Student: The target is a reductase of riboflavin biosynthesis from Halalkalibacterium halodurans, possibly just one domain: MLFPYKSAQRKIAMGLISFMPKEKEIKKLQKTIDLYEKETEWELFLWKVEDDYVAVIGVCHLANGDAELHHLGVNPSFRQEGLGKRLIEEVKRRLEGRLLPTKETRAFFDVCQDD

The starting design is a 63-residue minibinder: QSREDYRQAFRIFMRFVDILENGSSEEARAYWRSEIAANPHLKEAMAPLTKLIEAQVEEEANQ

Co-folded model of the target and the binder:
């Protein structure tokens, strides 16, 4: 179930974002989470299964109502359950516009579209 | 099982971040390494986070 990020989840959110190949440095990860906390166009969500947060999805809202998919991280023990696709679908449902990939997320995005 | 291993690894990681942000990176890294040594059964679950935590050592070669 998808929940908006709150600062109480900072540490678990950092861990989930770190599963992306491009997030390879702790200081960059700290800057990334600070961006989601500070900038209103940047929005982060967590996926909860029972008592555990196990996936994260982050977008940047554009002026035209579209959003860019910037982050998608899934706990490896929950992979192969289609959580990435479900997170993308839930975010799409909340948008007035389209969800667009970035260079960093295009591979994930395309796999979820070709289901 | 592996899901419980990831729960434990994340608990350790959250304490690592606490130490990093309230103390020093040297202290935080020492904590992380001591937990690796104490918890060999968590090797797989801790490996991705270990790469993240130790990346700065590899970056220094670019100076």
């Amino acid at each position: 179930m998808l929940f908006p990020y709150k600062s109480a989840q900072r540490k678990i959110a950092m861990g989930l974002i770190s599963f992306m190949p491009k997030e390879k440095e702790i200081k960059k990860l700290q800057k990334t989470i600070d961006l989601y906390e500070k900038e209103t166009e940047w929005e982060l969500f967590l996926w909860k299964v029972e008592d555990d947060y196990v996936a994260v999805i982050g977008v940047c809202h554009l002026a035209n109502g579209d959003a860019e998919l910037h982050h998608l991280g899934v706990n490896p023990s929950f992979r192969q359950e289609g959580l990435g696709k479900r997170l993308i679908e839930e975010v799409k449902r909340r948008l007035e516009g389209r969800l667009l990939p970035t260079k960093e997320t295009r591979a994930f995005f395309d796999v979820c579209q070709d289901d | 099982q592996s899901r419980e291993d990831y729960r434990q690894a994340f608990r350790i990681f959250m304490r690592f971040v606490d130490i990093l942000e309230n103390g020093s990176s040297e202290e935080a890294r020492a904590y992380w390494r001591s937990e690796i040594a104490a918890n060999p059964h968590l090797k797989e679950a801790m490996a991705p986070l270990t790469k993240l935590i130790e990346a700065q050592v590899e970056e220094e070669a670019n100076q």

How does it sit?

Tutor: Binder helix 1 lies along the target's Lys11 to Phe19 stretch, with a nonpolar middle and charged residues toward either end. Helix 3 covers the target's Phe19 and the region around Ile26. All structures here are modeled, and all binding outcomes are predicted rather than measured.

Student: The first round makes R3K and E59M. Binder Arg3 touches target Ser77 and Phe78, hydrogen-bonds to Ser77's backbone and pairs with Glu81; Glu59 sits near the like-charged target Glu25. Should I expect binding to stay intact or change?

Tutor: Expect a large change for the worse. Met59 rests against Glu25, and Lys3 keeps Phe78 and Glu81 but loses Ser77. Arginine's branched tip may serve two partners better than lysine's single amine, though the edits aren't separated.

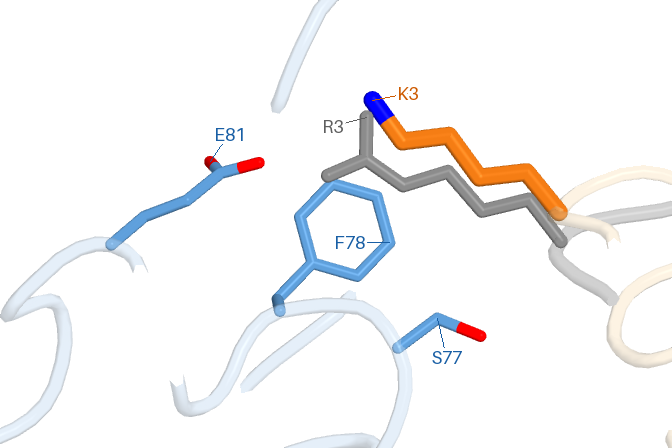
R3K beside target Ser77, Phe78 and Glu81, with the old side chain gray, the new one orange and target residues blue. Throughout, dashed lines are the polar contacts of just the one model drawn; the text follows the consensus of the predictions, so the two can differ.

Student: Next come F13A and V17I. Phe13 lies against target Met14, Gly15 and Ile26, and Val17 against Lys11 and Met14. Is the variant tighter or looser?

Tutor: Far looser, by prediction, with no reliable placement on the target. Removing the ring plausibly hollows out the interface, while isoleucine may crowd its neighbors.

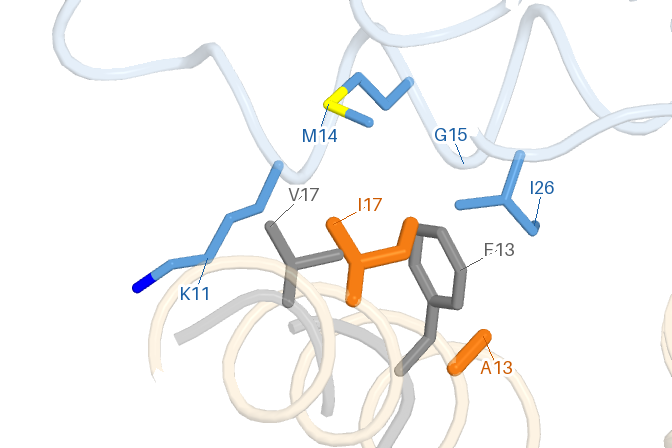
V17I and F13A with target Lys11, Met14, Gly15 and Ile26.

Student: Now F10M and L52V. Phe10 touches target Ile12, Gly15, Leu16 and Phe19; Leu52 touches target Lys24, Glu25, Ile26 and Leu29. Does binding go up, down or stay flat?

Tutor: Up in the prediction, so both edits carry forward. Met10 keeps the same partners. Val52 adds target Ser18 and a backbone-to-backbone hydrogen bond with Ile26. Perhaps the shorter side chain lets helix 3 settle closer, or flexible methionine fits better.

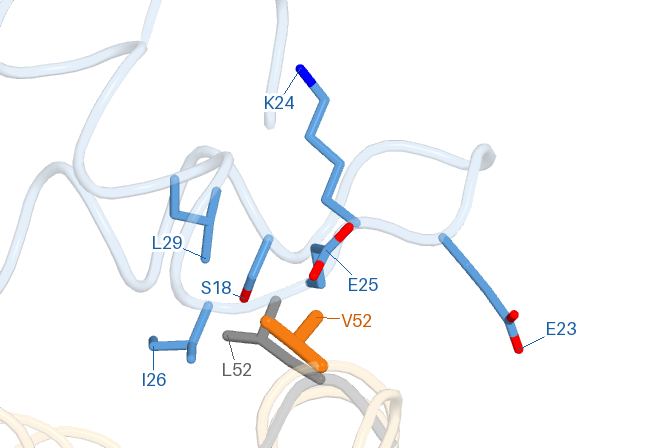
L52V with target Ser18, Glu23, Lys24, Glu25, Ile26 and Leu29.

Student: Then F16Y, L49F, A55R and V57I. Phe16 touches target Ile26, Leu49 touches Phe19, Ala55 touches Glu25, and Val57 has no lasting partner. Do they strengthen or weaken the complex?

Tutor: They strengthen the modeled complex, and all are kept. Phe49 spans target Gly15 and Phe19, and Arg55 forms a salt bridge with Glu25. Tyr16 only grazes Ile26, Ile57 stays uninvolved, and Val52 loses Ser18 and Glu25. The ring and the charge pair are plausible contributors, since glycine leaves room for bulk and glutamate suits a positive partner.

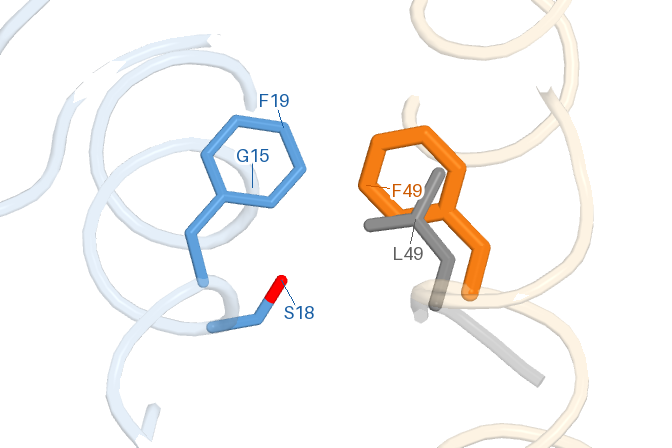
L49F with target Gly15, Ser18 and Phe19.

Student: What about Y6Q and E21D? Tyr6 rests on target Pro76 and Ser77; Glu21 pairs with target Arg10 and hydrogen-bonds to Gln30. What is the consequence?

Tutor: Decline, predicted to be steep. Gln6 touches only target Asn75, Asp21 merely brushes Gln30, and binder Arg3 loses its hydrogen bond. Aspartate keeps the charge but seems too short to reach Arg10.

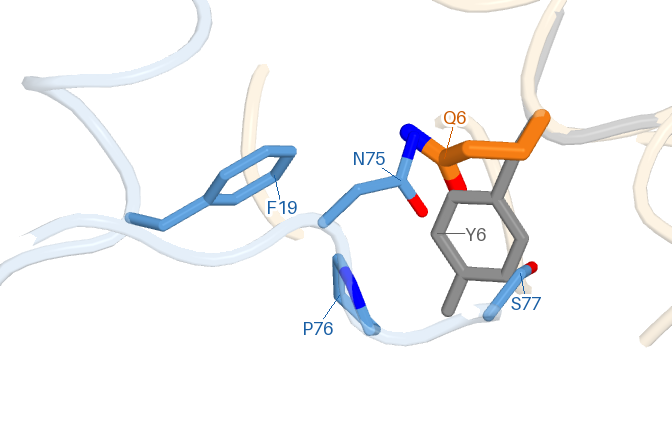
Y6Q with target Phe19, Asn75, Pro76 and Ser77.

Student: Take R3K, F13L, D18S and R55K. Arg3 holds target Ser77, Phe78 and Glu81, Phe13 covers Met14, Gly15 and Ile26, Asp18 pairs with Lys11, and Arg55 with Glu25. Should I expect binding to survive intact?

Tutor: No, it is predicted to be much worse, and the binder's position becomes uncertain. Losing a ring and an acidic partner for Lys11 could both matter, but no single edit can be blamed.

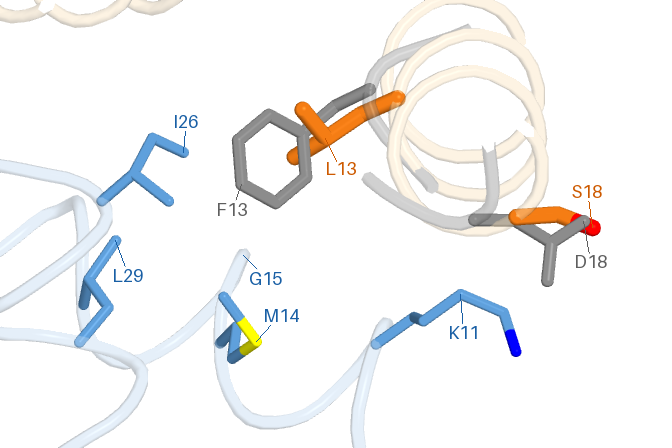
F13L and D18S, laid onto the earlier design's pose, with target Lys11, Met14, Gly15, Ile26 and Leu29.

Student: This round has M10F, M14Q, R55A and Q56I. Met10 sits among target Ile12, Gly15, Leu16 and Phe19, binder Met14 touches Lys11 and Ile12, Arg55 pairs with Glu25, and Gln56 touches Ile26. Tighter or looser than the best design so far?

Tutor: Looser in the model, and the binder shifts. Phe10 adds target Tyr53, Gln14 hydrogen-bonds to the backbone of Asp51 and Tyr53, Ala55 meets Ile26, and Ile56 moves to Lys11 and Met14. These gains apparently don't repay losing the Glu25 salt bridge and other contacts, including binder Arg7's packing with target Asp52.

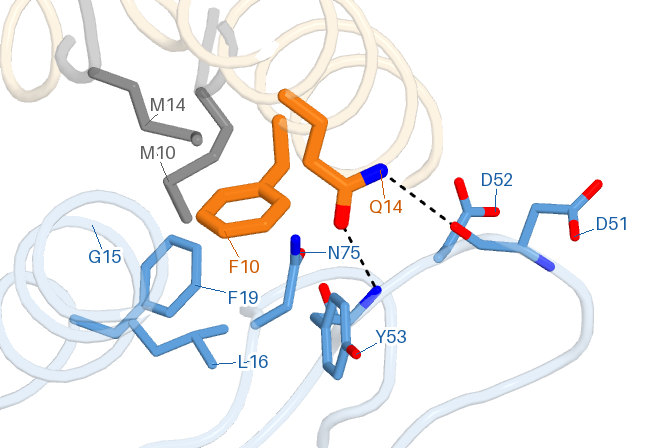
M10F and M14Q with target Gly15, Leu16, Phe19, Asp51, Asp52, Tyr53 and Asn75.

Student: Consider Y6W and V52L. Tyr6 touches target Pro76 and Ser77, and Val52 touches Lys24 and Ile26. Up, down or flat?

Tutor: Predicted binding goes down. Trp6 adds target Phe19 and Leu52 adds Glu25 and Leu29, but binder Phe13 loses target Met14 and Ile26. Extra bulk may prop the center of the interface apart.

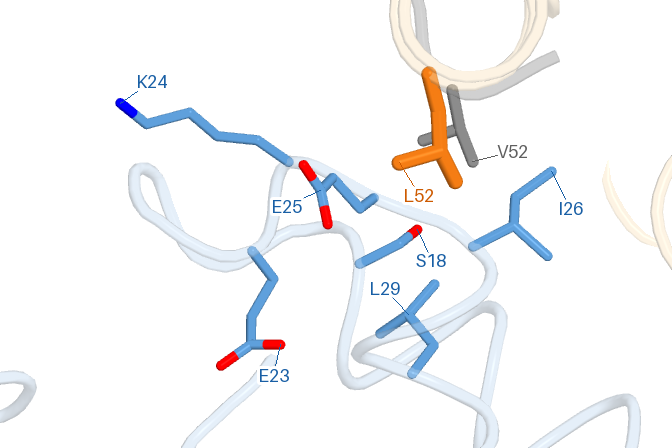
V52L with target Ser18, Glu23, Lys24, Glu25, Ile26 and Leu29.

Student: Now M10F with F49Y. Met10 and Phe49 both touch target Gly15 and Phe19, and Met10 also reaches Ile12 and Leu16. Do these strengthen or weaken the complex?

Tutor: They are predicted to weaken it greatly, leaving no dependable arrangement. Phe10 has been accommodated before, so I suspect a poorly placed tyrosine hydroxyl, or two rings crowding one patch.

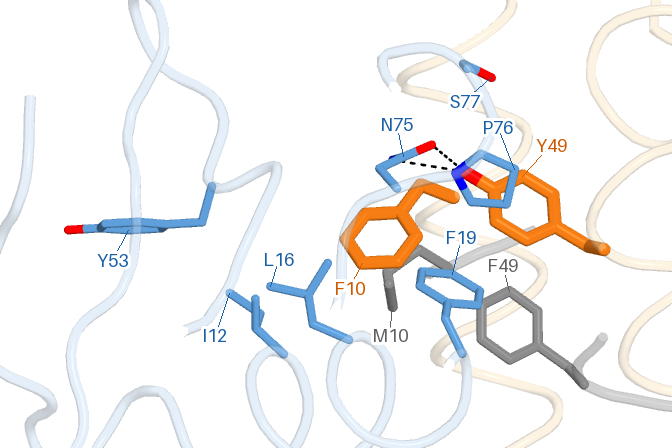
M10F and F49Y with target Ile12, Leu16, Phe19, Tyr53, Asn75, Pro76 and Ser77.

Student: Next, F49G and R55L. Phe49 covers target Gly15 and Phe19, while Arg55 pairs with Glu25. A verdict on the effect?

Tutor: Decline, and a large one in the prediction. Gly49 has no consistent contact, and Leu55 leans on target Lys24 with no salt bridge. Glycine probably leaves a gap and may also loosen the helix.

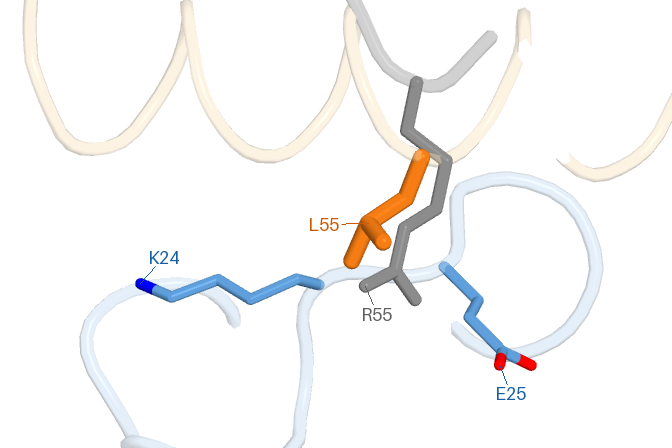
R55L with target Lys24 and Glu25.

Student: How about Y6L and F13M? Tyr6 lies on target Pro76 and Ser77, and Phe13 on Met14, Gly15 and Ile26. Should I expect a change in binding?

Tutor: Yes, expect it to be far worse. The binder shifts: Leu6 touches target Ser77 and Phe78, Met13 keeps only Gly15, and binder Arg3 trades Ser77 and Glu81 for Glu50. Greasiness alone seems insufficient; the rings' shapes may help position helix 1.

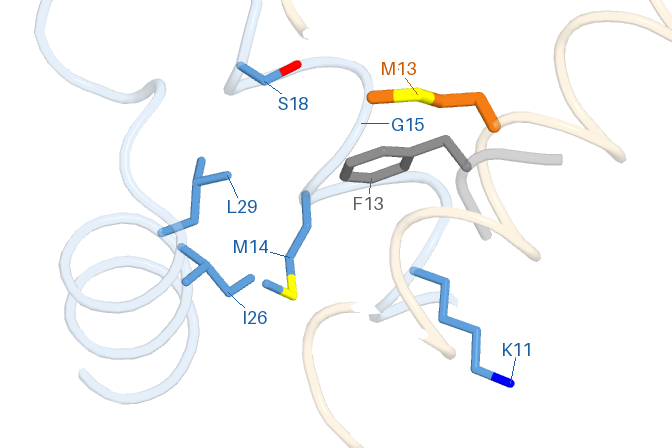
F13M with target Lys11, Met14, Gly15, Ser18, Ile26 and Leu29.

Student: Then R7F and E21Y. Arg7 pairs with target Asp52, and Glu21 engages target Arg10 and Gln30. Tighter or looser?

Tutor: Predicted to be much looser, with no trustworthy docking position. Neutral rings cannot form either salt bridge, which probably matters against these charged patches.

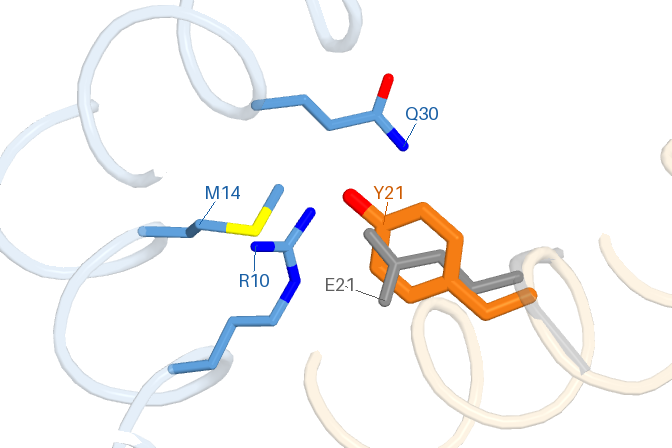
E21Y, laid onto the earlier design's pose, with target Arg10, Met14 and Gln30.

Student: Here are M14E, W32F, I36L and R55A. Binder Met14 touches target Lys11 and Ile12, Arg55 pairs with Glu25, and Trp32 and Ile36, in helix 2, make no regular target contact. Up, down or flat?

Tutor: Sharply down, as computed. Glu14 keeps the same neighbors but puts a charge against nonpolar Ile12, and binder Asp18 loses its salt bridge with Lys11. Ala55 only skims target Lys24. Lost charge pairs may explain it, though the helix 2 edits, still out of contact, could affect the fold.

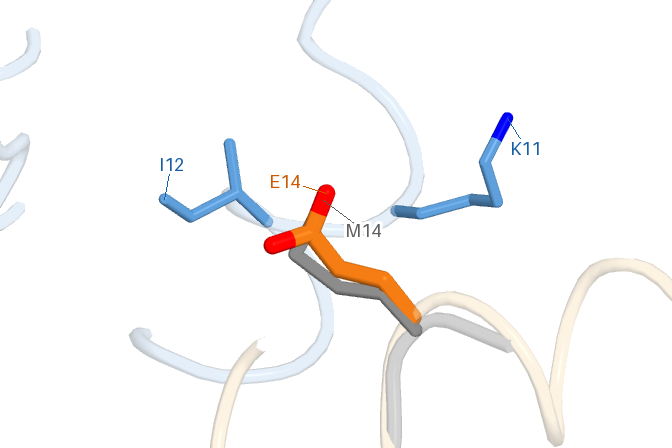
M14E with target Lys11 and Ile12.

Student: Now R55K and E58A. Arg55 pairs with target Glu25, and Glu58 has no stable partner on the target. Do they strengthen or weaken the complex?

Tutor: Neither; predicted binding is about the same, and the edits aren't kept. Lys55 preserves the salt bridge and Ala58 stays clear, suggesting either positive side chain serves at 55.

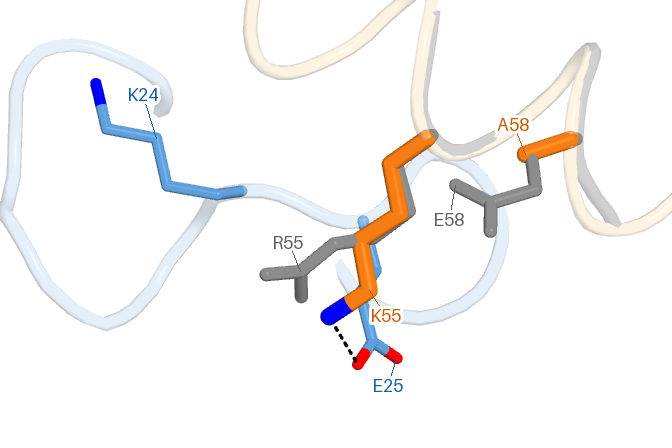
R55K and E58A with target Lys24 and Glu25.

Student: Next are Q1S and P48D. Gln1, at the chain's start, has no settled target contact; Pro48 in helix 3 touches target Phe19. In one word?

Tutor: Improvement, as predicted binding goes, and both carry forward. Asp48 keeps Phe19 and forms a salt bridge with target Lys24, which binder Lys51 now touches too, although Phe13 loses target Ile26. Ser1 remains uninvolved, so the new charge pair is the likelier cause.

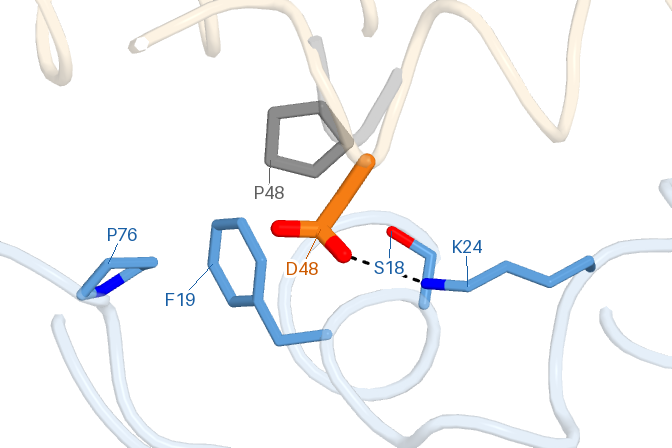
P48D with target Ser18, Phe19, Lys24 and Pro76.

Student: Take R3K, V17L, L20I and E21N. Arg3 holds target Ser77, Phe78 and Glu81, Val17 touches Lys11 and Met14, Leu20 grazes Ile26, and Glu21 engages Arg10 and Gln30. Should I expect binding to stay intact?

Tutor: No, expect a large loss. Lys3 touches Ser77 and Phe78 without the hydrogen bond or salt bridge, Leu17 makes only glancing contacts, and Ile20 and Asn21 have no steady partners. Similar-looking replacements seem to loosen both ends of helix 1.

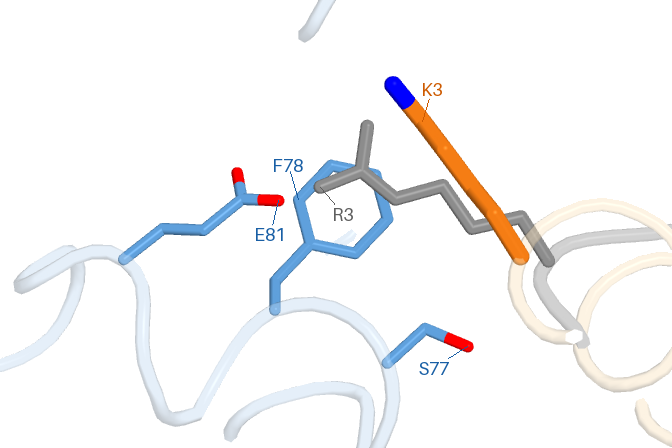
R3K with target Ser77, Phe78 and Glu81.

Student: And Y16R with E21G? Tyr16 lightly touches target Ile26, while Glu21 engages Arg10 and Gln30. Tighter or looser?

Tutor: Far looser in the prediction, and the binder sits differently. Arg16 pairs with target Glu23, but Gly21 holds nothing. The new salt bridge apparently cannot replace the old anchor.

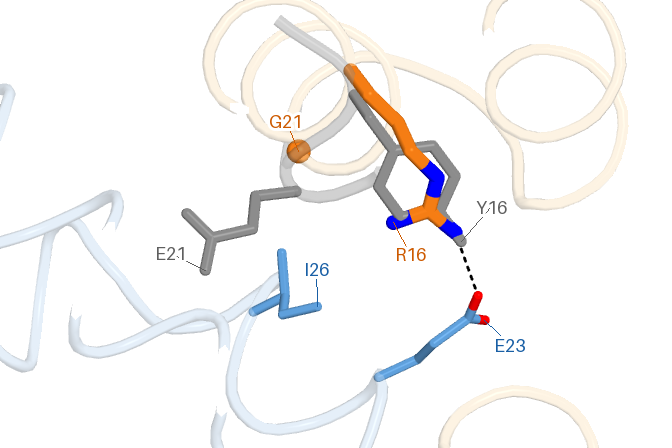
E21G and Y16R with target Glu23 and Ile26, the old binder laid onto the new pose.

Student: Which design is best overall?

Tutor: The one carrying Q1S, F10M, F16Y, P48D, L49F, L52V, A55R and V57I. It is predicted to bind far better than the start, with a confidently modeled interface: SSREDYRQAMRIFMRYVDILENGSSEEARAYWRSEIAANPHLKEAMADFTKVIERQIEEEANQ

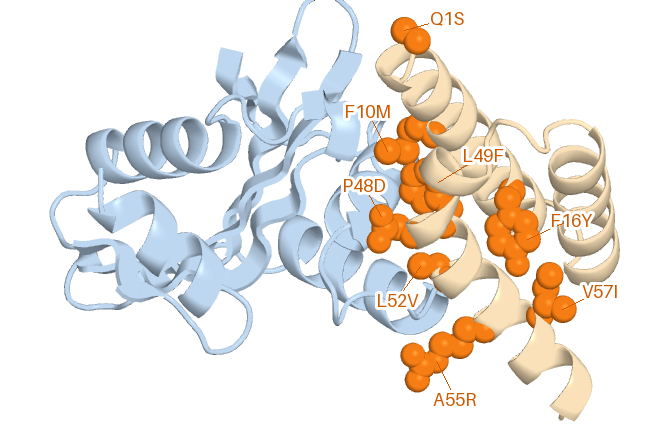
The final complex, target pale blue and binder pale orange, with side chains that differ from the start as orange spheres.

Student: So what does this target want from a binder?

Tutor: The predictions favor a snug nonpolar center ringed by charge pairs, though edits always came in groups, so individual roles are inferred. Binder Met10, Phe13, Met14, Val17 and Phe49 cover the target helix from Lys11 to Phe19. Tyr6 lies against target Pro76, and compact Val52 against Ile26.

Around them, the predictions favor arginine at 3 for target Ser77 and Glu81, arginine at 7 for Asp52, aspartate at 18 for Lys11, and glutamate at 21, long enough for Arg10 and Gln30. On helix 3, they favor aspartate at 48 for target Lys24 and arginine or lysine at 55 for Glu25.

They argue against replacing the rings at 6, 13 and 49, enlarging 17 or 52, making 14 polar, and shortening or neutralizing the charged anchors. Extra contacts are not enough if they disturb how the rest of the binder sits.